Target, fructose-2,6-bisphosphatase from Levilactobacillus brevis: MTIFYFVRHGQTWANQQGIKQGILDDEQTRLTEFGQQQTRQLRTHFQPAIDHIICSPLRRAQETARILNDHYQLPIQLDSRLTELGYGQWTGQATQMLMNQFPDDFDDYIQDVALTLTSKKLRVLHQQVQAFLIQMTQKFPNDNLLVVTHGWIIKMAALLVLQGERSTSLLDSANDSVTKIIVDADTLKTYLSYYNQCVSPDFR

Starting design, an 82-residue minibinder: SLLDREIALLEKLVAAAEKGDEKETEKLLKEAKELFKGQEQFSTMVDMLIAYFKAFGFKTEENRKEFVSKVNKSVAVVKLAQ

Predicted structure:
Amino acid sequence: MTIFYFVRHGQTWANQQGIKQGILDDEQTRLTEFGQQQTRQLRTHFQPAIDHIICSPLRRAQETARILNDHYQLPIQLDSRLTELGYGQWTGQATQMLMNQFPDDFDDYIQDVALTLTSKKLRVLHQQVQAFLIQMTQKFPNDNLLVVTHGWIIKMAALLVLQGERSTSLLDSANDSVTKIIVDADTLKTYLSYYNQCVSPDFR
Amino acid sequence: SLLDREIALLEKLVAAAEKGDEKETEKLLKEAKELFKGQEQFSTMVDMLIAYFKAFGFKTEENRKEFVSKVNKSVAVVKLAQ
Repeated sequence: MTIFYFVRHGQTWANQQGIKQGILDDEQTRLTEFGQQQTRQLRTHFQPAIDHIICSPLRRAQETARILNDHYQLPIQLDSRLTELGYGQWTGQATQMLMNQFPDDFDDYIQDVALTLTSKKLRVLHQQVQAFLIQMTQKFPNDNLLVVTHGWIIKMAALLVLQGERSTSLLDSANDSVTKIIVDADTLKTYLSYYNQCVSPDFR
Repeated sequence: SLLDREIALLEKLVAAAEKGDEKETEKLLKEAKELFKGQEQFSTMVDMLIAYFKAFGFKTEENRKEFVSKVNKSVAVVKLAQ
């Protein structure tokens, strides 16, 4: 069996300020000091056996992975399929600025949300996450994988296991949360063990 | 369901805005901000409604009608999640 431990990267300054990150990768999307502390708490309380660390190429994910890797001392493998869903023209903008600069931006934003909910963007993400799960399972059929990535990737992975069609059937996962998925390497049958688990003294 | 409660809250918001009731509208926007937490796309939509209301309110009939239009579009988008 292949075990996937998905970790959503720690809190960033952009998360704190309501700035749309997507593929943005600059100083605003670096981990906050609070995000680094939360990731260190995760490292302390969540230490499953891990054979491979796979990470989104975005710096906030790599920073999170490096903190967790202090325990494991493994090579960090980058995979571009773990990159966050893009925000297009909204990338790098705070919600308040959108309303102050462009009163009609609401209509454009609503159309983008409608396109997302009718799964045009989500079909591409579905194929990307499915390919990742299958390929990693084939490559590492009996291994435990630590996968450091973003909220949309983790939500899509959980929806794939549940055969869910609606992204609104799951709430967004928290920063530094863990989602555990198991794939049977022989049958490719998938299991969701837990979704959006946060650090606590009882978290194993 | 949470989705049913979200739609119902936005429909109350439409009704309050149609009456021009700024106090009730502000109250319902605060409730919406809390109810839509954990759903970033919808939470962003609500924050934009709050920003619009804070900037323009119902100072003119046109401002009120525009706000009603935005909330009606919000209802339609949230209903796509059903």

The site on the target comprised a largely helical stretch from T95 to T118, together with K20, Y87, W152 and residues between R166 and D172. All structures and binding outcomes described here were computed, and none was measured in an assay. Each variant was made from the best design so far, termed the template, and compared with it. The first template was the starting design, which had no reliably modelled position on the target.

Engineered into the template, D47E left predicted binding about the same and was not adopted. It lengthened an acidic side chain in binder helix 3, but neither design docked reliably, so no contacts could be compared.

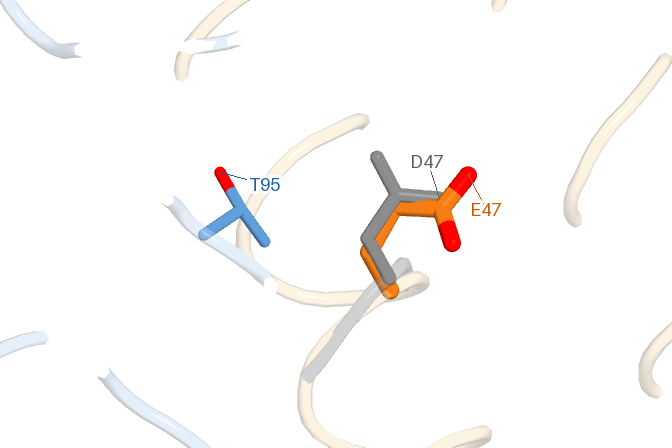
D47E near target T95, with the old side chain in gray, the new one in orange and target residues in blue. Only one of the repeated predictions is pictured each time, with dashes for its possible hydrogen bonds; the text counts only contacts that most of the models share.

With L49W in place, the target was predicted to be engaged less well. The bulky indole in helix 3 left the binding position unresolved, and no contact explained the decline.

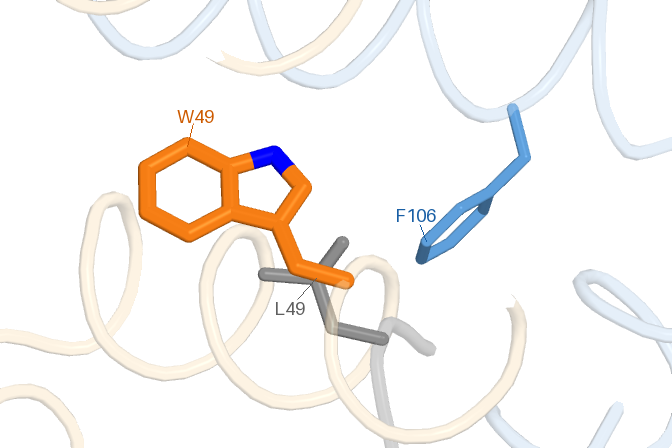
L49W near target F106.

Following Y52M, the binder was predicted to bind more strongly and became the template. A defined complex emerged, with M52 in helix 3 resting against target F102. A flexible, nonpolar side chain may have fitted this hydrophobic surface more readily than the tyrosine ring.

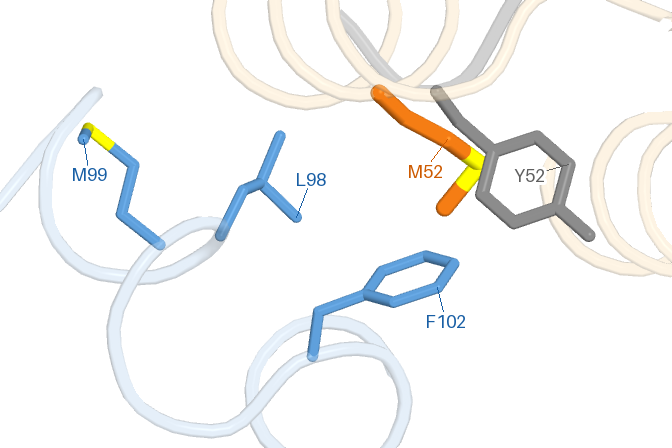
Y52M with target L98, M99 and F102.

The effect of E40M+E66P was a large loss of predicted binding. Binder E40, in helix 3, had formed a salt bridge with target K20, a hydrogen bond with Y87 and a backbone hydrogen bond with D172. Binder E66, in helix 4, had lain against target P103. Methionine removed the charge and proline may have disturbed the helix, so either could have caused the loss of reliable docking.

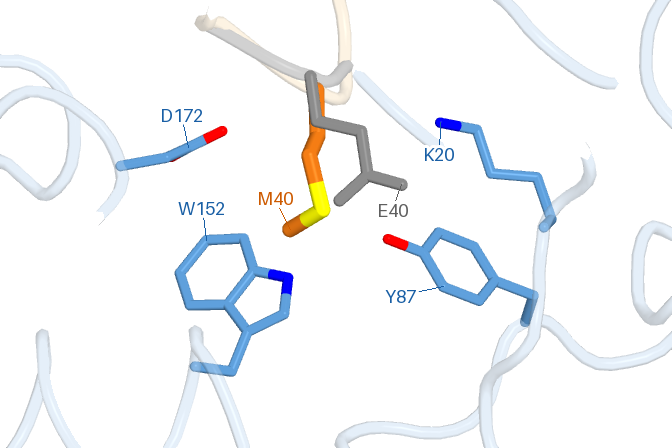
E40M overlaid on the template complex, with target K20, Y87, W152 and D172.

The T44V+A51I+Q82S variant appeared about equal to the template in predicted binding and was set aside. In helix 3, V44 still touched target K20 and Y109 but lacked threonine's hydrogen bond to K20. Binder A51 had only grazed target T95, whereas I51 reached T95, Q96 and M99. At the C terminus, S82 lost a backbone hydrogen bond to target R166. Gains and losses may have cancelled.

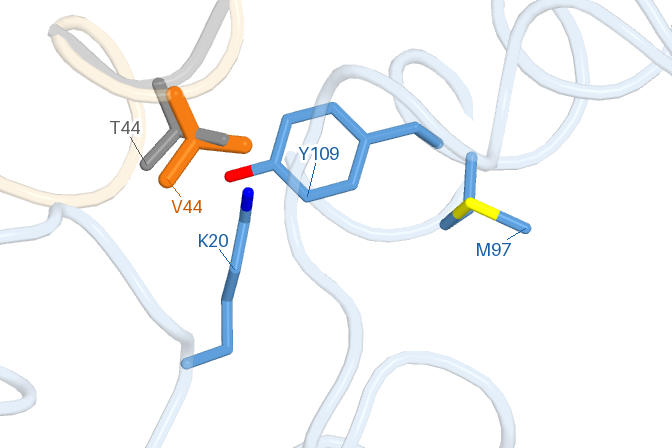
T44V with target K20, M97 and Y109.

Q39E+T44S+A81N made the binder bind less well in the prediction, and its placement became uncertain. Binder Q39, in the loop before helix 3, had contacted target L171, and A81 in helix 4 had contacted T168. The substitutions made both positions more polar and removed a methyl group from T44, which had touched target K20 and Y109. Their separate effects were unresolved.

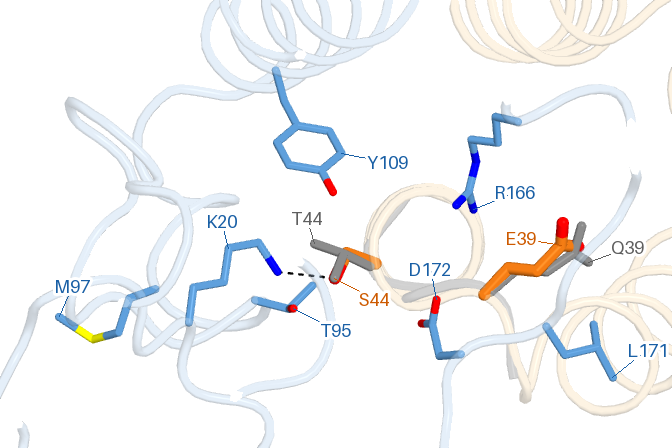
T44S and Q39E with target residues including K20, Y109, L171 and D172.

Introduced into the template, A51I+A55K+Q82S tightened predicted binding and was carried forward. I51 again spread across target T95, Q96 and M99, while K55 in helix 3 brushed M99 and N100, where alanine had made no stable contact. S82 kept the backbone hydrogen bond to target R166, and binder L80 and A81 gained such bonds to R166 and T168, respectively. The earlier variant had shared A51I+Q82S, so the advantage probably came from retaining T44, adding K55, or both.

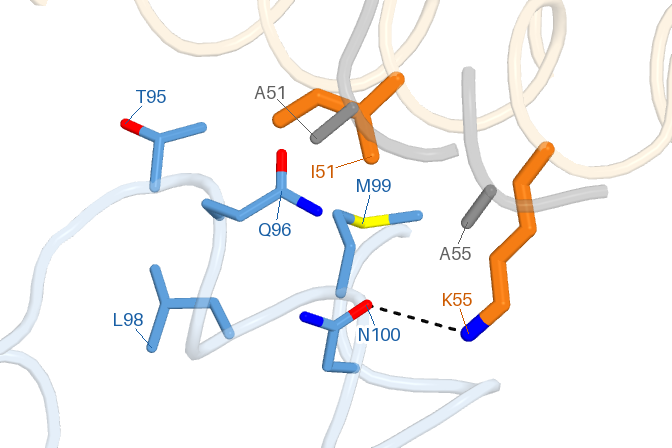
A51I and A55K with target T95, Q96, L98, M99 and N100.

With M52E in place, modelled engagement of the target was poorer. In this template M52 only skimmed target M99, as did the glutamate. Elsewhere, binder E40 gained a salt bridge with target K20, but binder K70 lost its salt bridge with D107 and K73 lost contact with the same residue. A charge beside the hydrophobic surface may have shifted the binder.

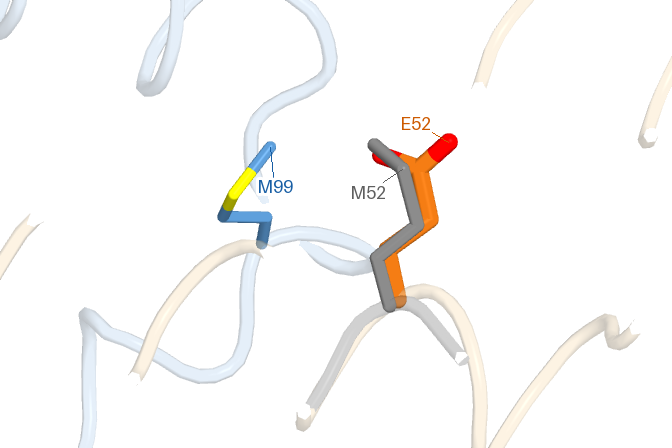
M52E beside target M99.

Following A81V, computed binding was stronger, and the variant became the template. Alanine had rested on target T168, whereas valine reached L117 and T118 and kept the backbone hydrogen bond to T168. The larger nonpolar group apparently outweighed the loss of contacts from binder F42 to target L117 and from binder L80 to target A114.

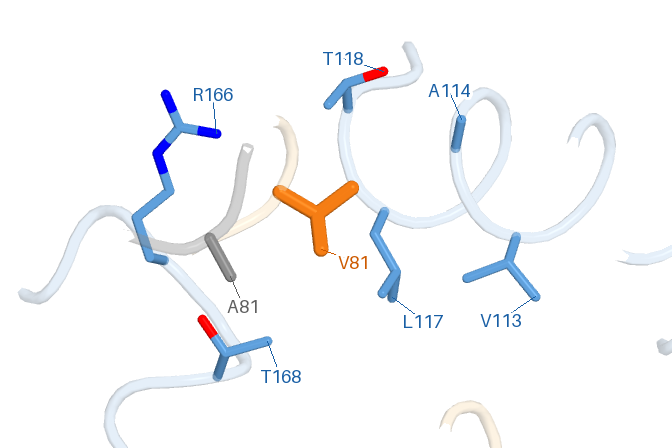
A81V with target residues including L117, T118 and T168.

The predicted effect of I51M+F56L+E66K was reduced engagement. M51 covered the same target residues as isoleucine, but F56L in helix 3 gave up a marginal contact with target F102, and E66K gave up contact with P103. Those losses offered a plausible explanation, although no substitution was tested alone.

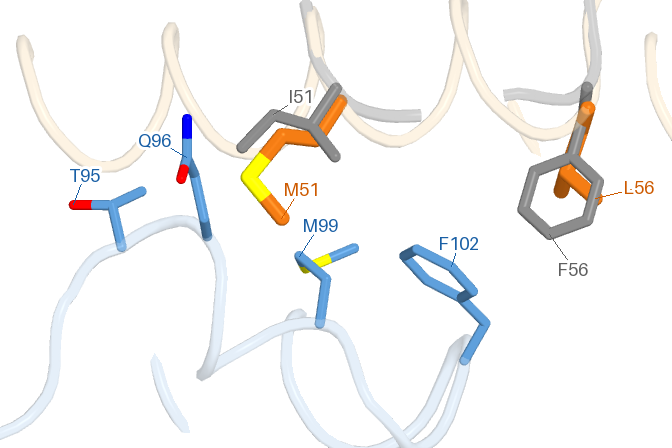
I51M and F56L with target T95, Q96, M99 and F102.

E6Q+Q39I appeared to be an improvement in predicted binding and was adopted. Position 6, in helix 1, had no lasting target contact before or after. Binder Q39 had touched target L171, and isoleucine extended this to T168, while binder Q41 and L80 gained contacts with L117 and T118, respectively. Nonpolar packing by I39 was the likelier cause, but it was not isolated.

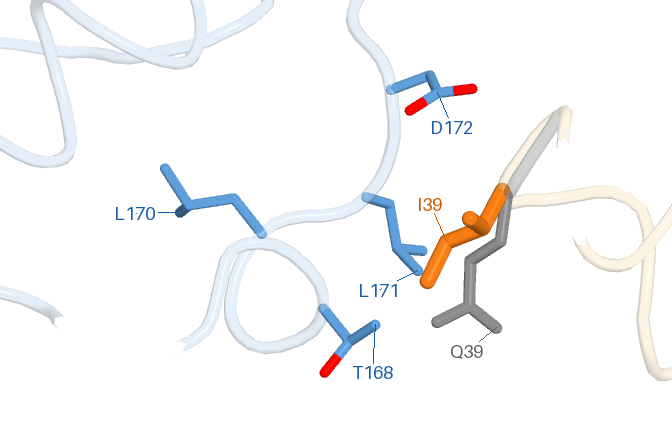
Q39I with target T168, L170, L171 and D172.

K70E made predicted binding much weaker, leaving no dependable model of the complex. From helix 4, the lysine had lain along target F102, P103 and F106 and formed a salt bridge with D107. Glutamate probably sacrificed some of this packing and replaced attraction with repulsion.

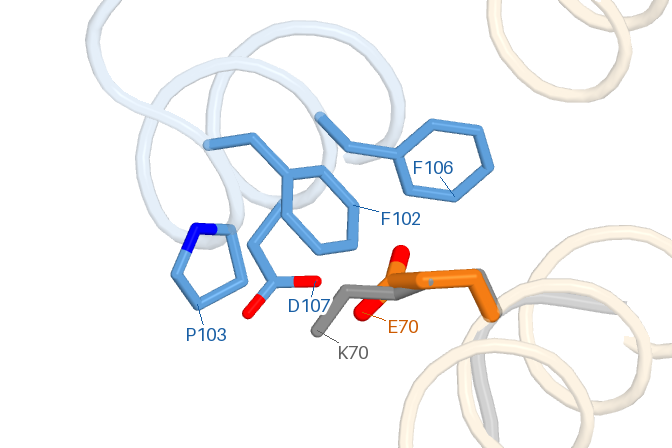
K70E overlaid on the template complex, with target F102, P103, F106 and D107.

Built into the template, E40N greatly loosened predicted binding, and the binder no longer docked reliably. Asparagine could form hydrogen bonds, but it was shorter than glutamate and could not make the salt bridge to target K20. Together with the earlier methionine variant, this suggested that charge and reach toward K20 and Y87 mattered more than any repulsion from nearby target D172.

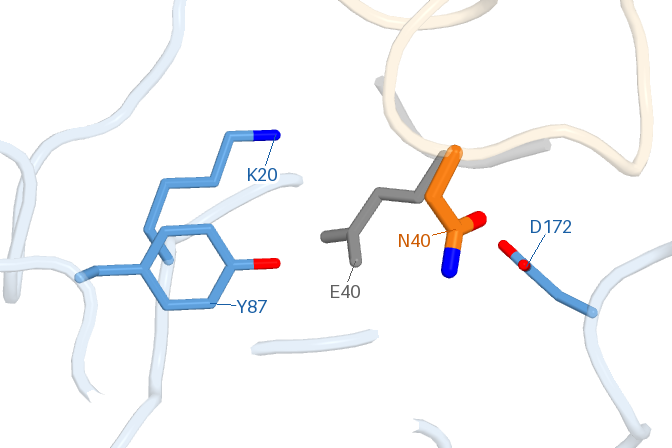
E40N overlaid on the template complex, with target K20, Y87 and D172.

With F42Y in place, predicted engagement fell below that of the template. The ring, in helix 3, kept its contact with target T168 and added L117. However, binder E40 lost its salt bridge to K20 and V81 lost its backbone hydrogen bond to T168, suggesting that accommodating the hydroxyl displaced more valuable interactions.

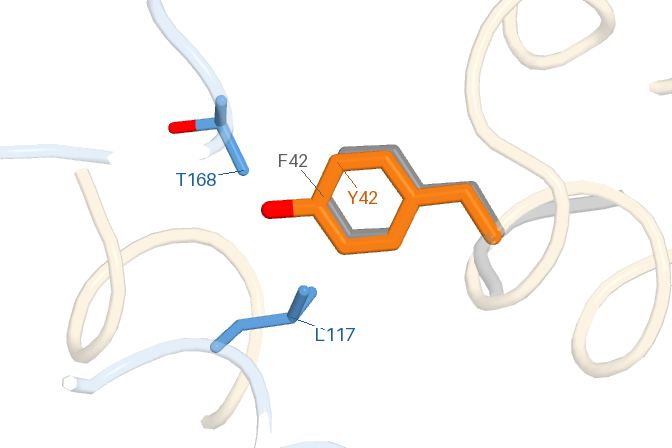
F42Y with target L117 and T168.

Following M48S, the binder was predicted to bind far more weakly and had no settled position. M48 had projected from helix 3 into a hydrophobic patch formed by target L98, M99, F106 and Y109. Small, polar serine presumably left this space unfilled.

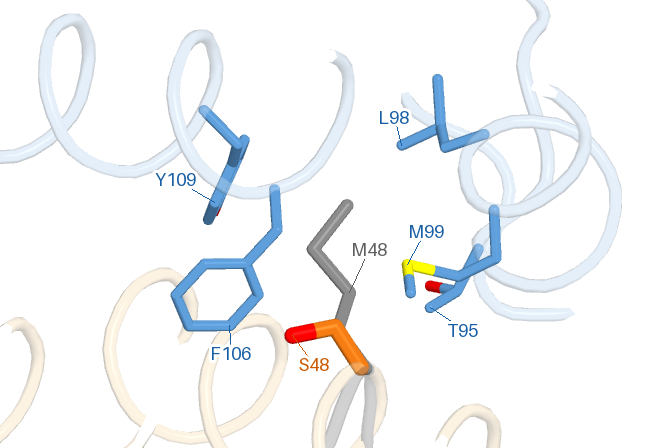
M48S overlaid on the template complex, with target T95, L98, M99, F106 and Y109.

The effect of Q41P was a sharp reduction in computed binding. Proline kept the backbone hydrogen bond to target Y109 and the contact with V113, but lost L117. Binder E40 also lost its hydrogen bond to Y87, and binder M45 and K73 lost contact with F106 and D107, respectively. New contacts from binder L80 and V81 did not compensate. The rigid ring may have altered how the start of helix 3 met the target.

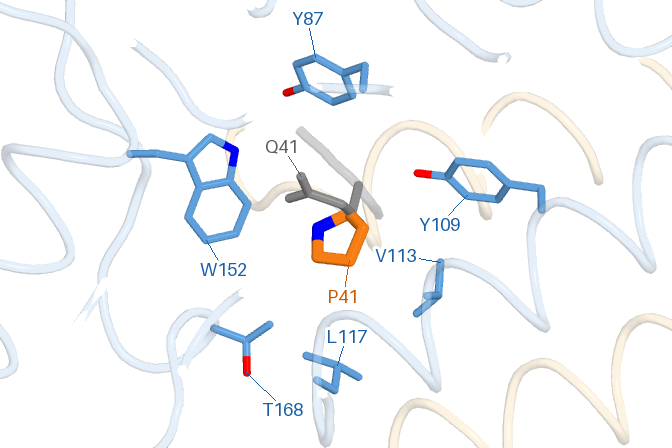
Q41P with target residues including Y87, Y109, V113 and L117.

The double reversion I39Q+V81A was a large step backward in predicted binding. Position 39 lost target T168, and position 81 traded packing on L117 for T168, its backbone hydrogen bond moving to R166. Binder Q41 lost L117, while L80 shifted from T118 to A114 and L117. The result supported the two branched, nonpolar side chains as a pair, since the retained E6Q did not sustain the gain without them.

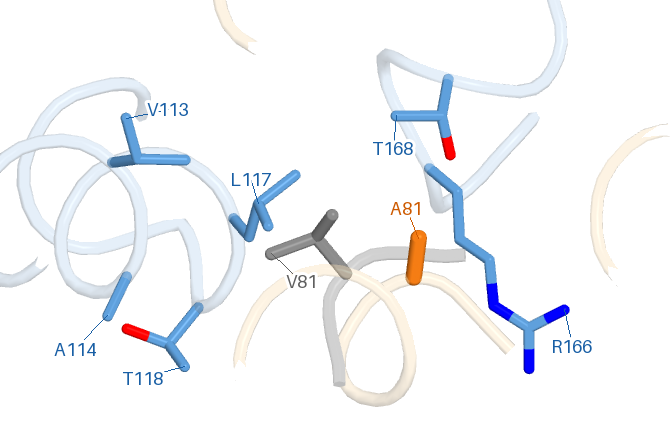
V81A with target residues including L117, T118, R166 and T168.

M45F made no clear difference to predicted binding and was not retained. Like methionine, phenylalanine at this helix 3 position contacted target F106 and I110. It also reached Y109, but the backbone hydrogen bond from binder Q41 to Y109 disappeared, possibly offsetting the extra packing.

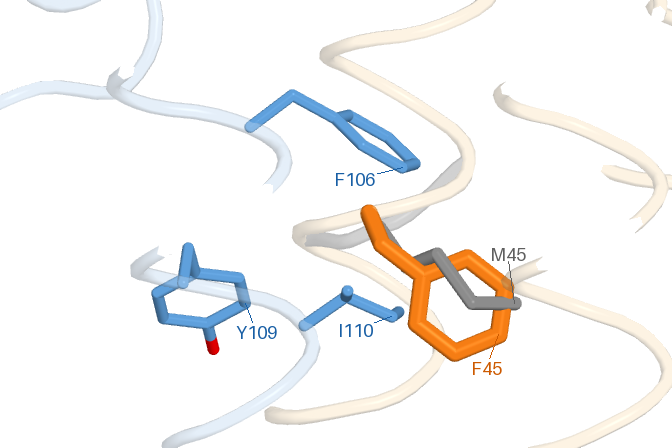
M45F with target F106, Y109 and I110.

The best design overall was the template produced by E6Q+Q39I, which also carried A51I, Y52M, A55K, A81V and Q82S. It was predicted to bind far better than the starting design, through a confidently modelled interface.

Final design: SLLDRQIALLEKLVAAAEKGDEKETEKLLKEAKELFKGIEQFSTMVDMLIIMFKKFGFKTEENRKEFVSKVNKSVAVVKLVS

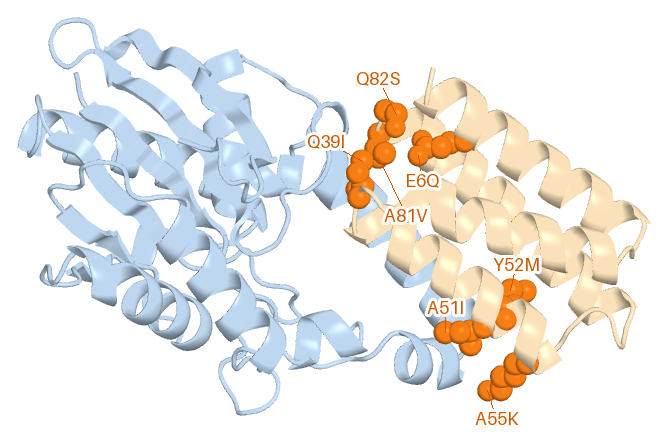
The final complex, with the target in pale blue, the binder in pale orange and side chains that differ from the start as orange spheres.

The predictions favored a hydrophobic face on binder helix 3, flanked by complementary charges. At its center, position 48 called for a large nonpolar side chain against target L98, M99, F106 and Y109. Methionine was preferred at 52, beside target F102, and either methionine or phenylalanine served at 45. Branched nonpolar residues were favored at 81 against target L117 and, with less direct evidence, at 39 against T168 and L171 and at 51 against T95, Q96 and M99. The favored charges were glutamate at binder position 40, facing target K20 and Y87, and lysine at 70, facing D107. Binder T44 and K73 added polar contacts to K20 and D107, respectively, although neither was tested alone.

The predictions most strongly disfavored neutralizing binder position 40, reversing the charge at 70, placing a small polar residue at 48, introducing proline at 41 and reverting 39 and 81 together. They also argued against glutamate at 52 and tyrosine at 42. Added packing brought no predicted benefit in the variants where it came at the expense of a hydrogen bond or salt bridge.